A phenylalanine lay in a surface loop of the target, a NUDIX hydrolase from Alphaproteobacteria, just ahead of a proline in the next helix. Together they offered a nonpolar patch, with charged residues to either side, to a helical minibinder of 72 residues. All structures and changes in binding described here were computed, and none was confirmed by measurement.

Target sequence: MTECKLKGPSVKRIPEGDDRERLVCPDCGFIDYQNPRIVVGVVCTWQDKFLMCRRAIEPSVGKWTFPAGFMELNETVSEGAAREAREEAGIDVDVQDLIGIYQVPSVGHVMMMYRGVMRSPDYKAGIESLEVALFDWEDLPWDDLAFPSVEWTLRRYHAVRHEKDVQVAVENAVSHKFK

Starting binder: RRTLLERLRELKERDDDEFAYELAEVARQIQRLYAYGGNPEEAERLLQILRAAEERFYEFWKEERREEEEEQ

Predicted starting complex, target first:
């Protein structure tokens, strides 16, 4: 049986009317516009305890995070945050304020970080979680968090935990080697 | 376009927050190779190198946090 070989967008060039190189299919002219991806996440609490998930899949297998993942088509950012909370931890969360935006330009991520209140203390580890647990603030696993964005978002939550009208904070990943 | 192995070698020598996210992207690509690429031995080999780079990052991040706490 003959293998089907599609070239895809394999050629770098500046398309007509554009101002930068794109990957373009040399056969049909399809332009692969590569745009940043949106991550949606939510710090979930029940009676001042924090719901955390220990990751079962790459990246950072075995490390802790609040529910988060890539936004999908046909949802709002807050709907996506709630969906990730259901998928990863089996929780029903009332997603409230956007408390921060964490950006990682080098890999093209914009992370939209919410706070939210669980509607019940019931949780169940999803397939992407090795375990799920509620932590007091003092017992959060700071040395075993999955990413710096998780630490930043938790500290952002703490800083605004008593505010009704939260202003959104913006942060960028730090590079020490390229400054 | 650099290979996954070349990227991992370069990332093992870094000690900044941005490399955590570059490691994460490499990890996703290795997982896809494992799940869909049909070469699980190569994927496992790359995962071992990845784990070493991740361990180095977590030690760096832990040390940075301690230094910040001491300055406060």
């Amino acid at each position: 049986m003959t293998e089907c070989k599609l070239k895809g967008p394999s050629v770098k060039r500046i398309p007509e009317g554009d101002d930068r190189e794109r990957l373009v299919c040399p056969d049909c002219g399809f332009i692969d516009y590569q745009n940043p991806r949106i991550v949606v996440g939510v710090v979930c609490t029940w009676q001042d305890k924090f719901l955390m998930c220990r990751r079962a899949i790459e990246p950072s297998v075995g490390k802790w995070t609040f529910p988060a993942g890539f936004m999908e088509l046909n949802e709002t950012v807050s709907e996506g945050a709630a969906r990730e909370a259901r998928e990863e931890a089996g929780i029903d969360v009332d997603v409230q304020d956007l408390i921060g935006i964490y950006q990682v330009p080098s890999v093209g991520h914009v992370m939209m970080m919410y706070r939210g209140v669980m509607r019940s203390p019931d949780y169940k580890a999803g397939i992407e979680s090795l375990e799920v647990a509620l932590f007091d603030w003092e017992d959060l696993p700071w040395d075993d968090l999955a990413f710096p964005s998780v630490e930043w978002t938790l500290r952002r939550y703490h800083a605004v935990r008593h505010e009704k009208d939260v202003q959104v904070a913006v942060e960028n990943a730090v590079s020490h080697k390229f400054k | 376009r650099r290979t996954l192995l070349e990227r991992l070698r370069e990332l093992k020598e870094r000690d900044d927050d941005e490399f955590a996210y570059e490691l994460a992207e490499v990890a996703r690509q290795i997982q896809r190779l494992y799940a869909y690429g049909g070469n699980p031995e190569e994927a496992e080999r790359l995962l071992q190198i990845l784990r070493a780079a991740e361990e180095r990052f977590y030690e760096f991040w832990k040390e940075e946090r301690r230094e910040e706490e001491e300055e406060q």

The target's Phe147 and Pro148 met Tyr21 from the binder's second helix and Trp61 from its third. The starting binder served as the working design, and each mutant was built from and compared with whichever design held that role.

The first mutant, Y21F/R51S, was predicted to destabilize the complex severely. Binder Tyr21 had nestled among target Val104, Val107, Met111 and Phe147 while hydrogen bonding to Ser149, and binder Arg51 had formed a salt bridge with target Glu58. Phenylalanine lacks the hydroxyl and serine the charge, so either loss could have mattered. The mutant could not be placed reliably on the target.

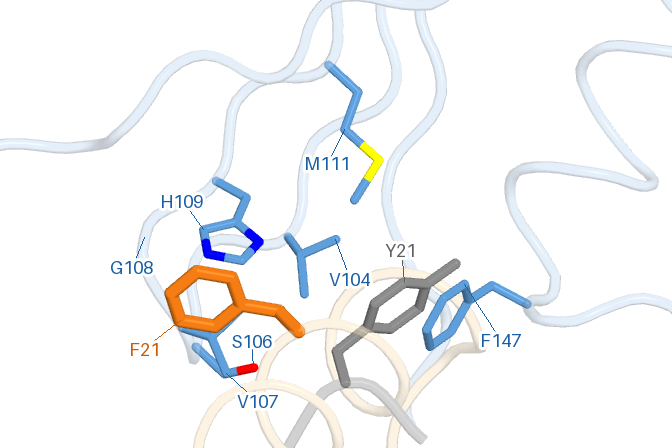
Y21F overlaid on the earlier pose near Val104, Met111 and Phe147, with the old side chain gray, the new one orange and target residues blue. Here and below, any dashes link polar atoms that lie close in one sampled model; some don't hold up in repeat predictions, and the text doesn't count them.

With R1K/E13K/Q31N/E54Y, predicted affinity fell sharply. Binder Gln31 had hydrogen bonded to the backbone of target Glu58, a reach that the shorter asparagine may have lacked. Tyrosine at 54 removed a negative charge near Glu58 but added bulk, while positions 1 and 13 had hardly engaged the target. No dependable structure emerged to separate these effects.

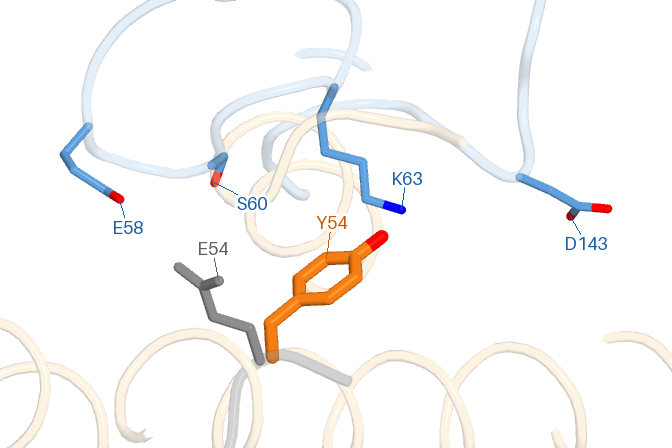
E54Y overlaid on the earlier pose, with target Glu58, Ser60 and Lys63.

E18P/E22K/R51N was strongly disfavored by the calculation. Binder Glu18 had rested against target Ala173, and Glu22 had only grazed Ser106 and Val107. Proline can distort a helix, and asparagine could not preserve the salt bridge from Arg51. Both were plausible causes, but the binding mode was too uncertain to tell.

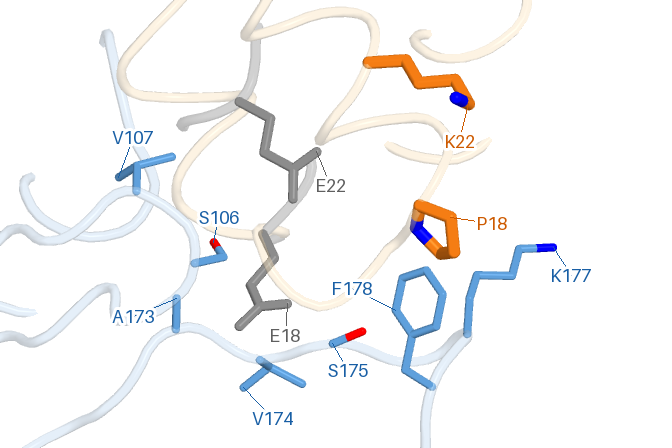
E18P and E22K overlaid on the earlier pose, near target Ser106, Val107 and Ala173.

Predicted affinity dropped steeply for Q31Y/L50N. Both binder positions faced target Glu58, Gln31 with its hydrogen bond and Leu50 with a glancing touch. A rigid ring might have fitted poorly at 31, and asparagine is less suited to a helix than leucine. The model settled on no trustworthy arrangement.

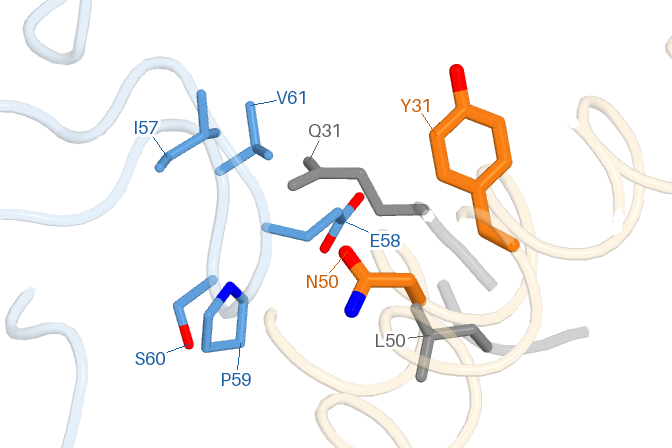
Q31Y and L50N overlaid on the earlier pose, beside target Ile57, Glu58 and Pro59.

D16E/L50I/R51A/K62E was predicted to destabilize the complex greatly. The substitutions at binder positions 16 and 50 were chemically mild. However, alanine removed the Arg51 salt bridge, and glutamate put a negative charge where Lys62 had lain against target Asp143. Poorer charge matching was a reasonable inference, though the mutant's placement remained unresolved.

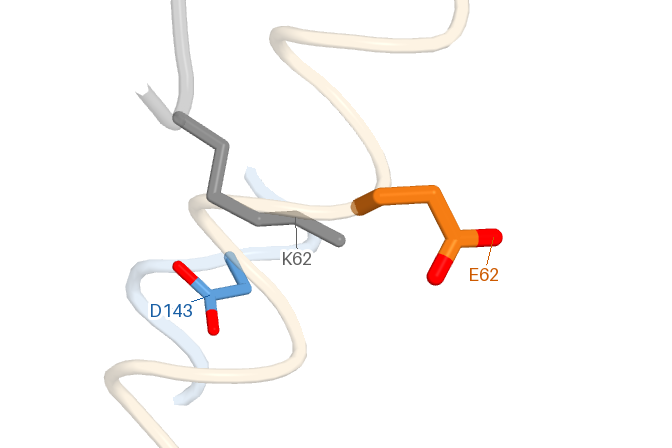
K62E overlaid on the earlier pose, next to target Asp143.

The calculation heavily disfavored R1Q/E25M/Q31H/R65K. Binder Arg65 had formed salt bridges with target Asp143 and Glu151 and a hydrogen bond to the Trp142 backbone. Lysine keeps the charge but lacks the broad guanidinium group that can serve several partners. The hydrogen bonds from binder Glu25 to target His109 and from Gln31 to Glu58 were also at stake, and no reliable complex showed which mattered.

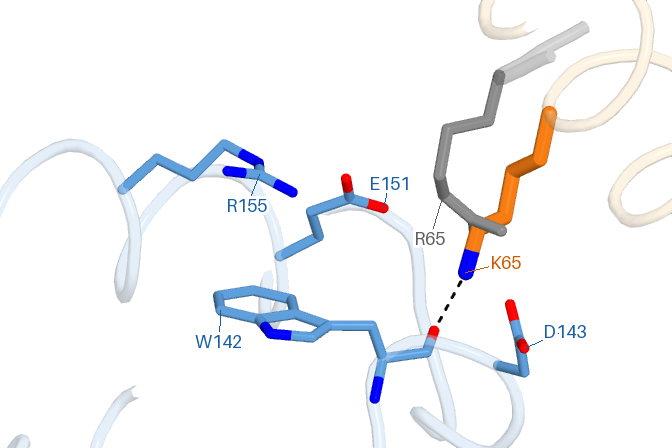
R65K with target Trp142, Asp143, Glu151 and Arg155.

D17F/A24L/K62R left predicted affinity essentially unchanged. Binder Asp17 had barely reached the target, whereas phenylalanine lay against Pro148, Trp152 and His176. Leu24 kept alanine's contacts with target Pro59 and Phe147 and added His109. Arg62, however, gave up the contact with Asp143 and sat near the target's positive Lys63, perhaps offsetting the added packing. The starting binder remained the working design.

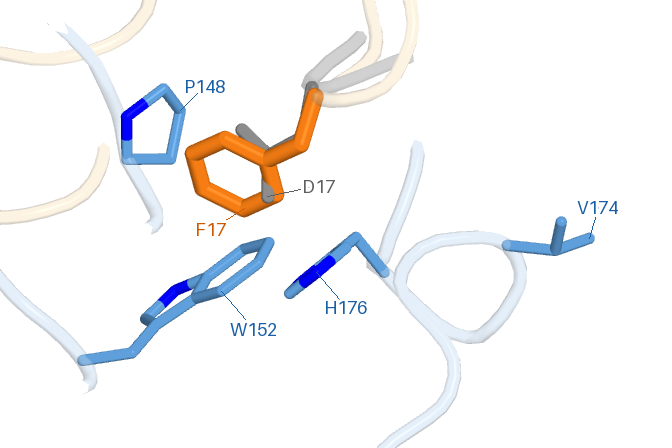
D17F with target Pro148, Trp152, Val174 and His176.

R28M/Y58R/E64L was predicted to destabilize the complex. Binder Arg58 kept the tyrosine's hydrogen bond to target Ser60 and added bonds to the backbone of Leu145 and Ala146, but brought a positive charge close to Lys63. Leu64 lost the glutamate's hydrogen bond to target His176, and Met28 held Phe70 but released Pro59. These costs apparently outweighed the new bonds.

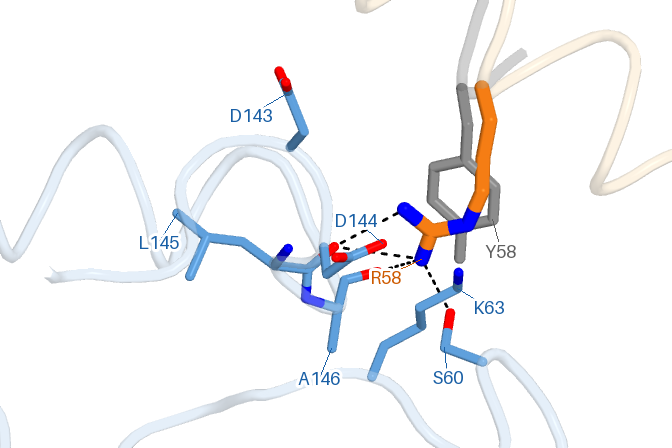
Y58R with target Ser60, Lys63, Leu145 and Ala146.

Predicted affinity rose with D17F/R28M/Y58H/K62R, which became the working design. Binder Phe17 covered target Pro148 and Trp152, nonpolar rings well suited to an aromatic partner, and Arg62 now hydrogen bonded to the Asp143 backbone. His58 lay against target Lys63 without arginine's full charge, though it lost the bond to Ser60. Met28 touched Pro59, and binder Glu25 gained a salt bridge with target Arg37. Three of these substitutions had appeared in mutants that made no gain, suggesting that the combination mattered.

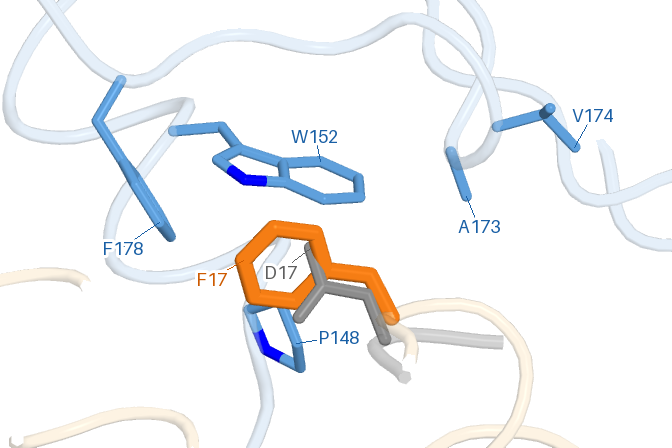
D17F with target Pro148, Trp152 and Phe178.

E22K/R65N brought a large fall in predicted affinity. Binder Glu22 had been resting on target Val107, and Arg65 still linked Trp142, Asp143 and Glu151. Short, neutral asparagine could not reproduce those salt bridges. Yet E22K had also appeared in an earlier disfavored mutant, and without a credible model of the complex neither substitution could be singled out.

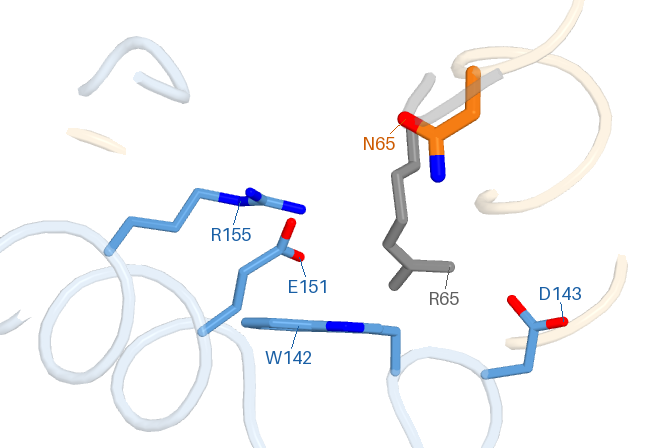
R65N overlaid on the earlier pose, with target Trp142, Asp143 and Glu151.

R1Y/Q31K was strongly disfavored by the calculation. Tyrosine removed the binder's positive charge near target Lys12 and made no lasting contact. Lys31 lost both the backbone hydrogen bond and the packing at target Glu58, merely brushing Ile57. That loss seemed the likelier cause, although binder Tyr21 also slipped off Val107.

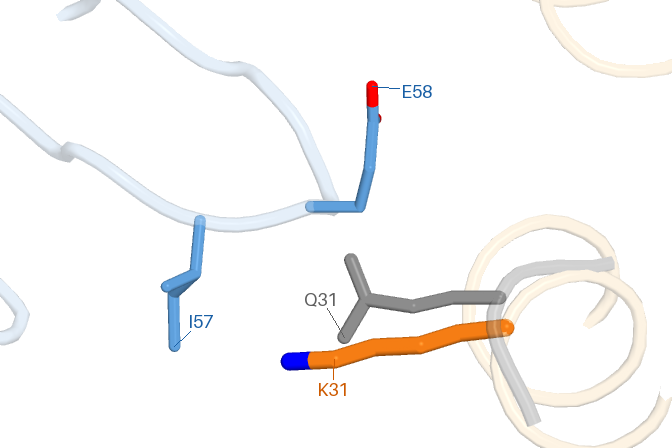
Q31K with target Ile57 and Glu58.

A24L/Q31R/E54S was predicted to stabilize the complex and was carried forward. Unlike lysine, binder Arg31 kept the hydrogen bond to the target's Glu58 backbone, suggesting that this bond mattered more than charge. Ser54 removed a negative charge near Glu58, touched Pro59 and hydrogen bonded to the Ser60 backbone. Leu24 reached beyond target Pro59 to Phe70 and His109, filling more space than alanine had. Any of the three could have contributed.

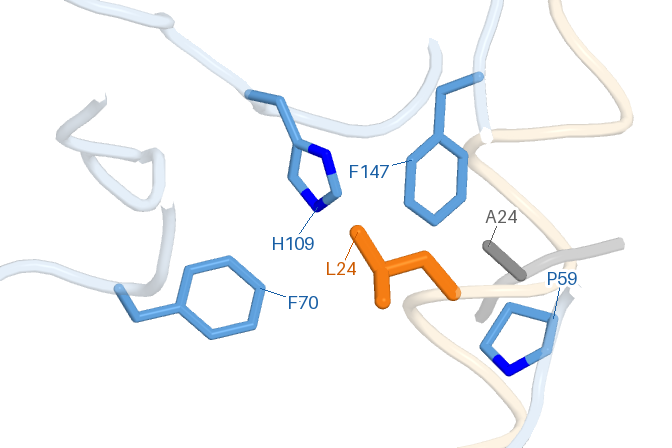
A24L with target Pro59, Phe70, His109 and Phe147.

The calculation favored F60W/E67R/E68A, making it the working design. Binder positions 60 and 67 had no persistent target contact before or after, and Ala68 lost the glutamate's packing against target Phe178. Binder Phe17 regained a contact with Trp152 that had lapsed in the previous step, but the contacts did not clearly explain the gain.

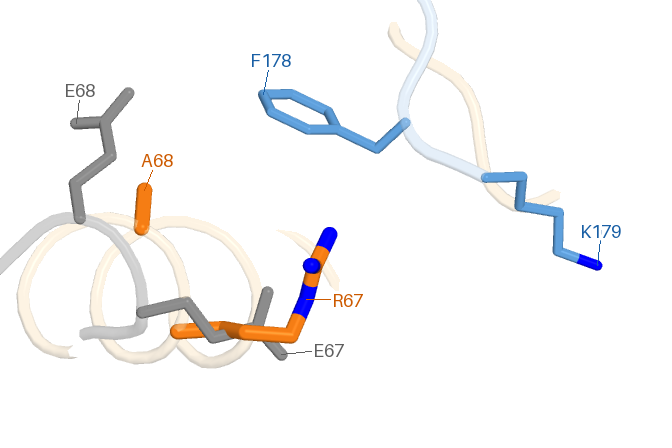
E68A and E67R with target Phe178 and Lys179.

Predicted affinity rose with R1G/F19V, and both substitutions were kept. Glycine removed the charge of binder Arg1 near target Lys12, possibly easing repulsion, although the same relief had not rescued R1Y/Q31K. Position 19 made no lasting contact as either residue. Elsewhere, binder Arg62 gained packing on target Asp143 while Leu24 lost His109 and Phe147, so the cause remained unclear.

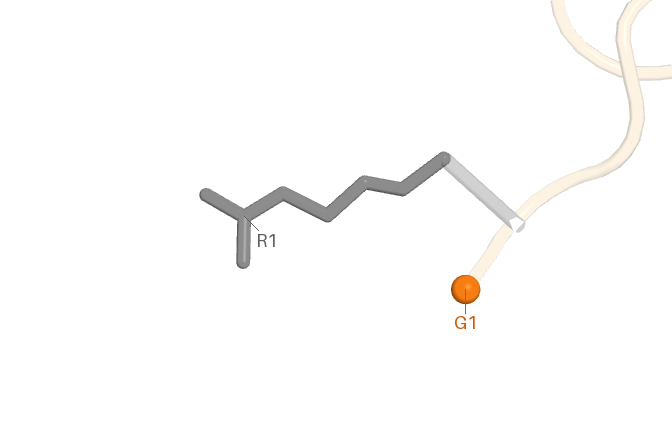
R1G, with the old binder overlaid on the new pose and no target residue close enough to draw.

A20V/E25V/R32Q made no appreciable difference to predicted affinity and was not kept. Binder Val20 extended alanine's contact with target Pro148 to Pro59 and Phe147, and Gln32 removed a positive charge near Arg37. Val25 still touched Val107 but lost the glutamate's salt bridge to Arg37 and hydrogen bond to His109. The gains and losses may have cancelled.

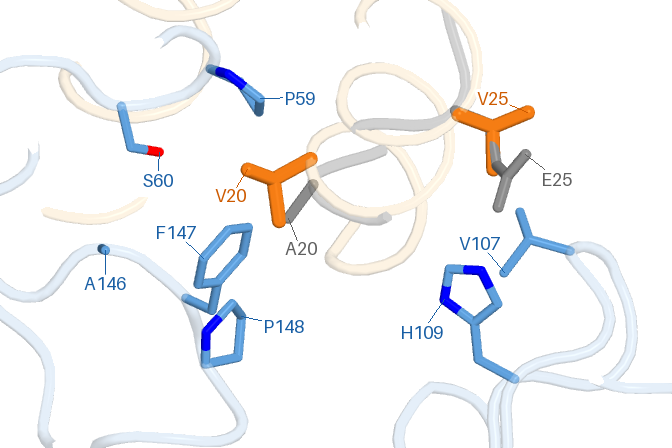
A20V and E25V with target Pro59, Val107, His109, Phe147 and Pro148.

The best design was therefore the one reached with R1G/F19V. It was predicted to bind far more strongly than the starting binder, with a confidently modelled interface.

Final binder: GRTLLERLRELKERDDFEVAYELLEVAMQIRRLYAYGGNPEEAERLLQILRAASERFHEWWREERRRAEEEQ

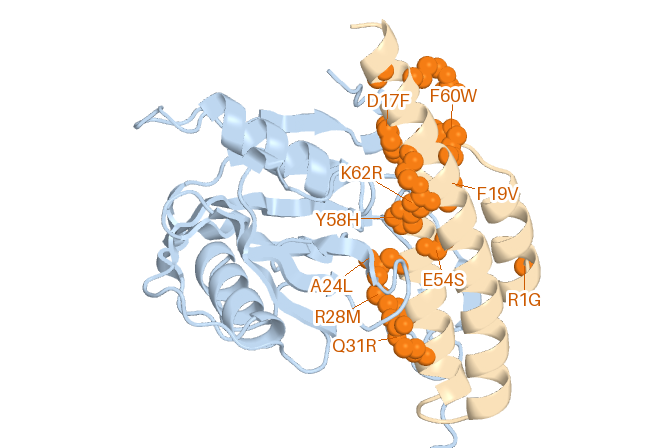
The final complex, with the target pale blue, the binder pale orange and side chains that differ from the start as orange spheres.

Overall, the predictions favored an aromatic center over the target's Phe147 and Pro148. Binder Tyr21 and Trp61 packed there while hydrogen bonding to Ser149 and Glu151, respectively, and Phe17 extended the cover to Trp152 and Phe178. Nonpolar Leu24 and Met28 suited the neighboring Pro59 and Phe70.

Around that center, the favored designs matched the target's charges and exposed backbone. Binder Arg51 paired with Glu58, glutamine or arginine at 31 bonded to that residue's backbone, and a small, neutral Ser54 bonded to the backbone of Ser60. Arg62 and Arg65 served the acidic patch of Asp143, Asp144 and Glu151, Glu25 met Arg37 and His109, and His58 lay beside Lys63.

The calculation disfavored every mutant that replaced binder Tyr21, Arg51 or Arg65, put asparagine, tyrosine, histidine or lysine at 31, or placed lysine at 22, arginine at 58 or glutamate at 62. Because substitutions always came in groups, none of these was isolated as a cause. The pattern the predictions favored was to extend nonpolar packing while keeping the hydrogen bonds and salt bridges around it.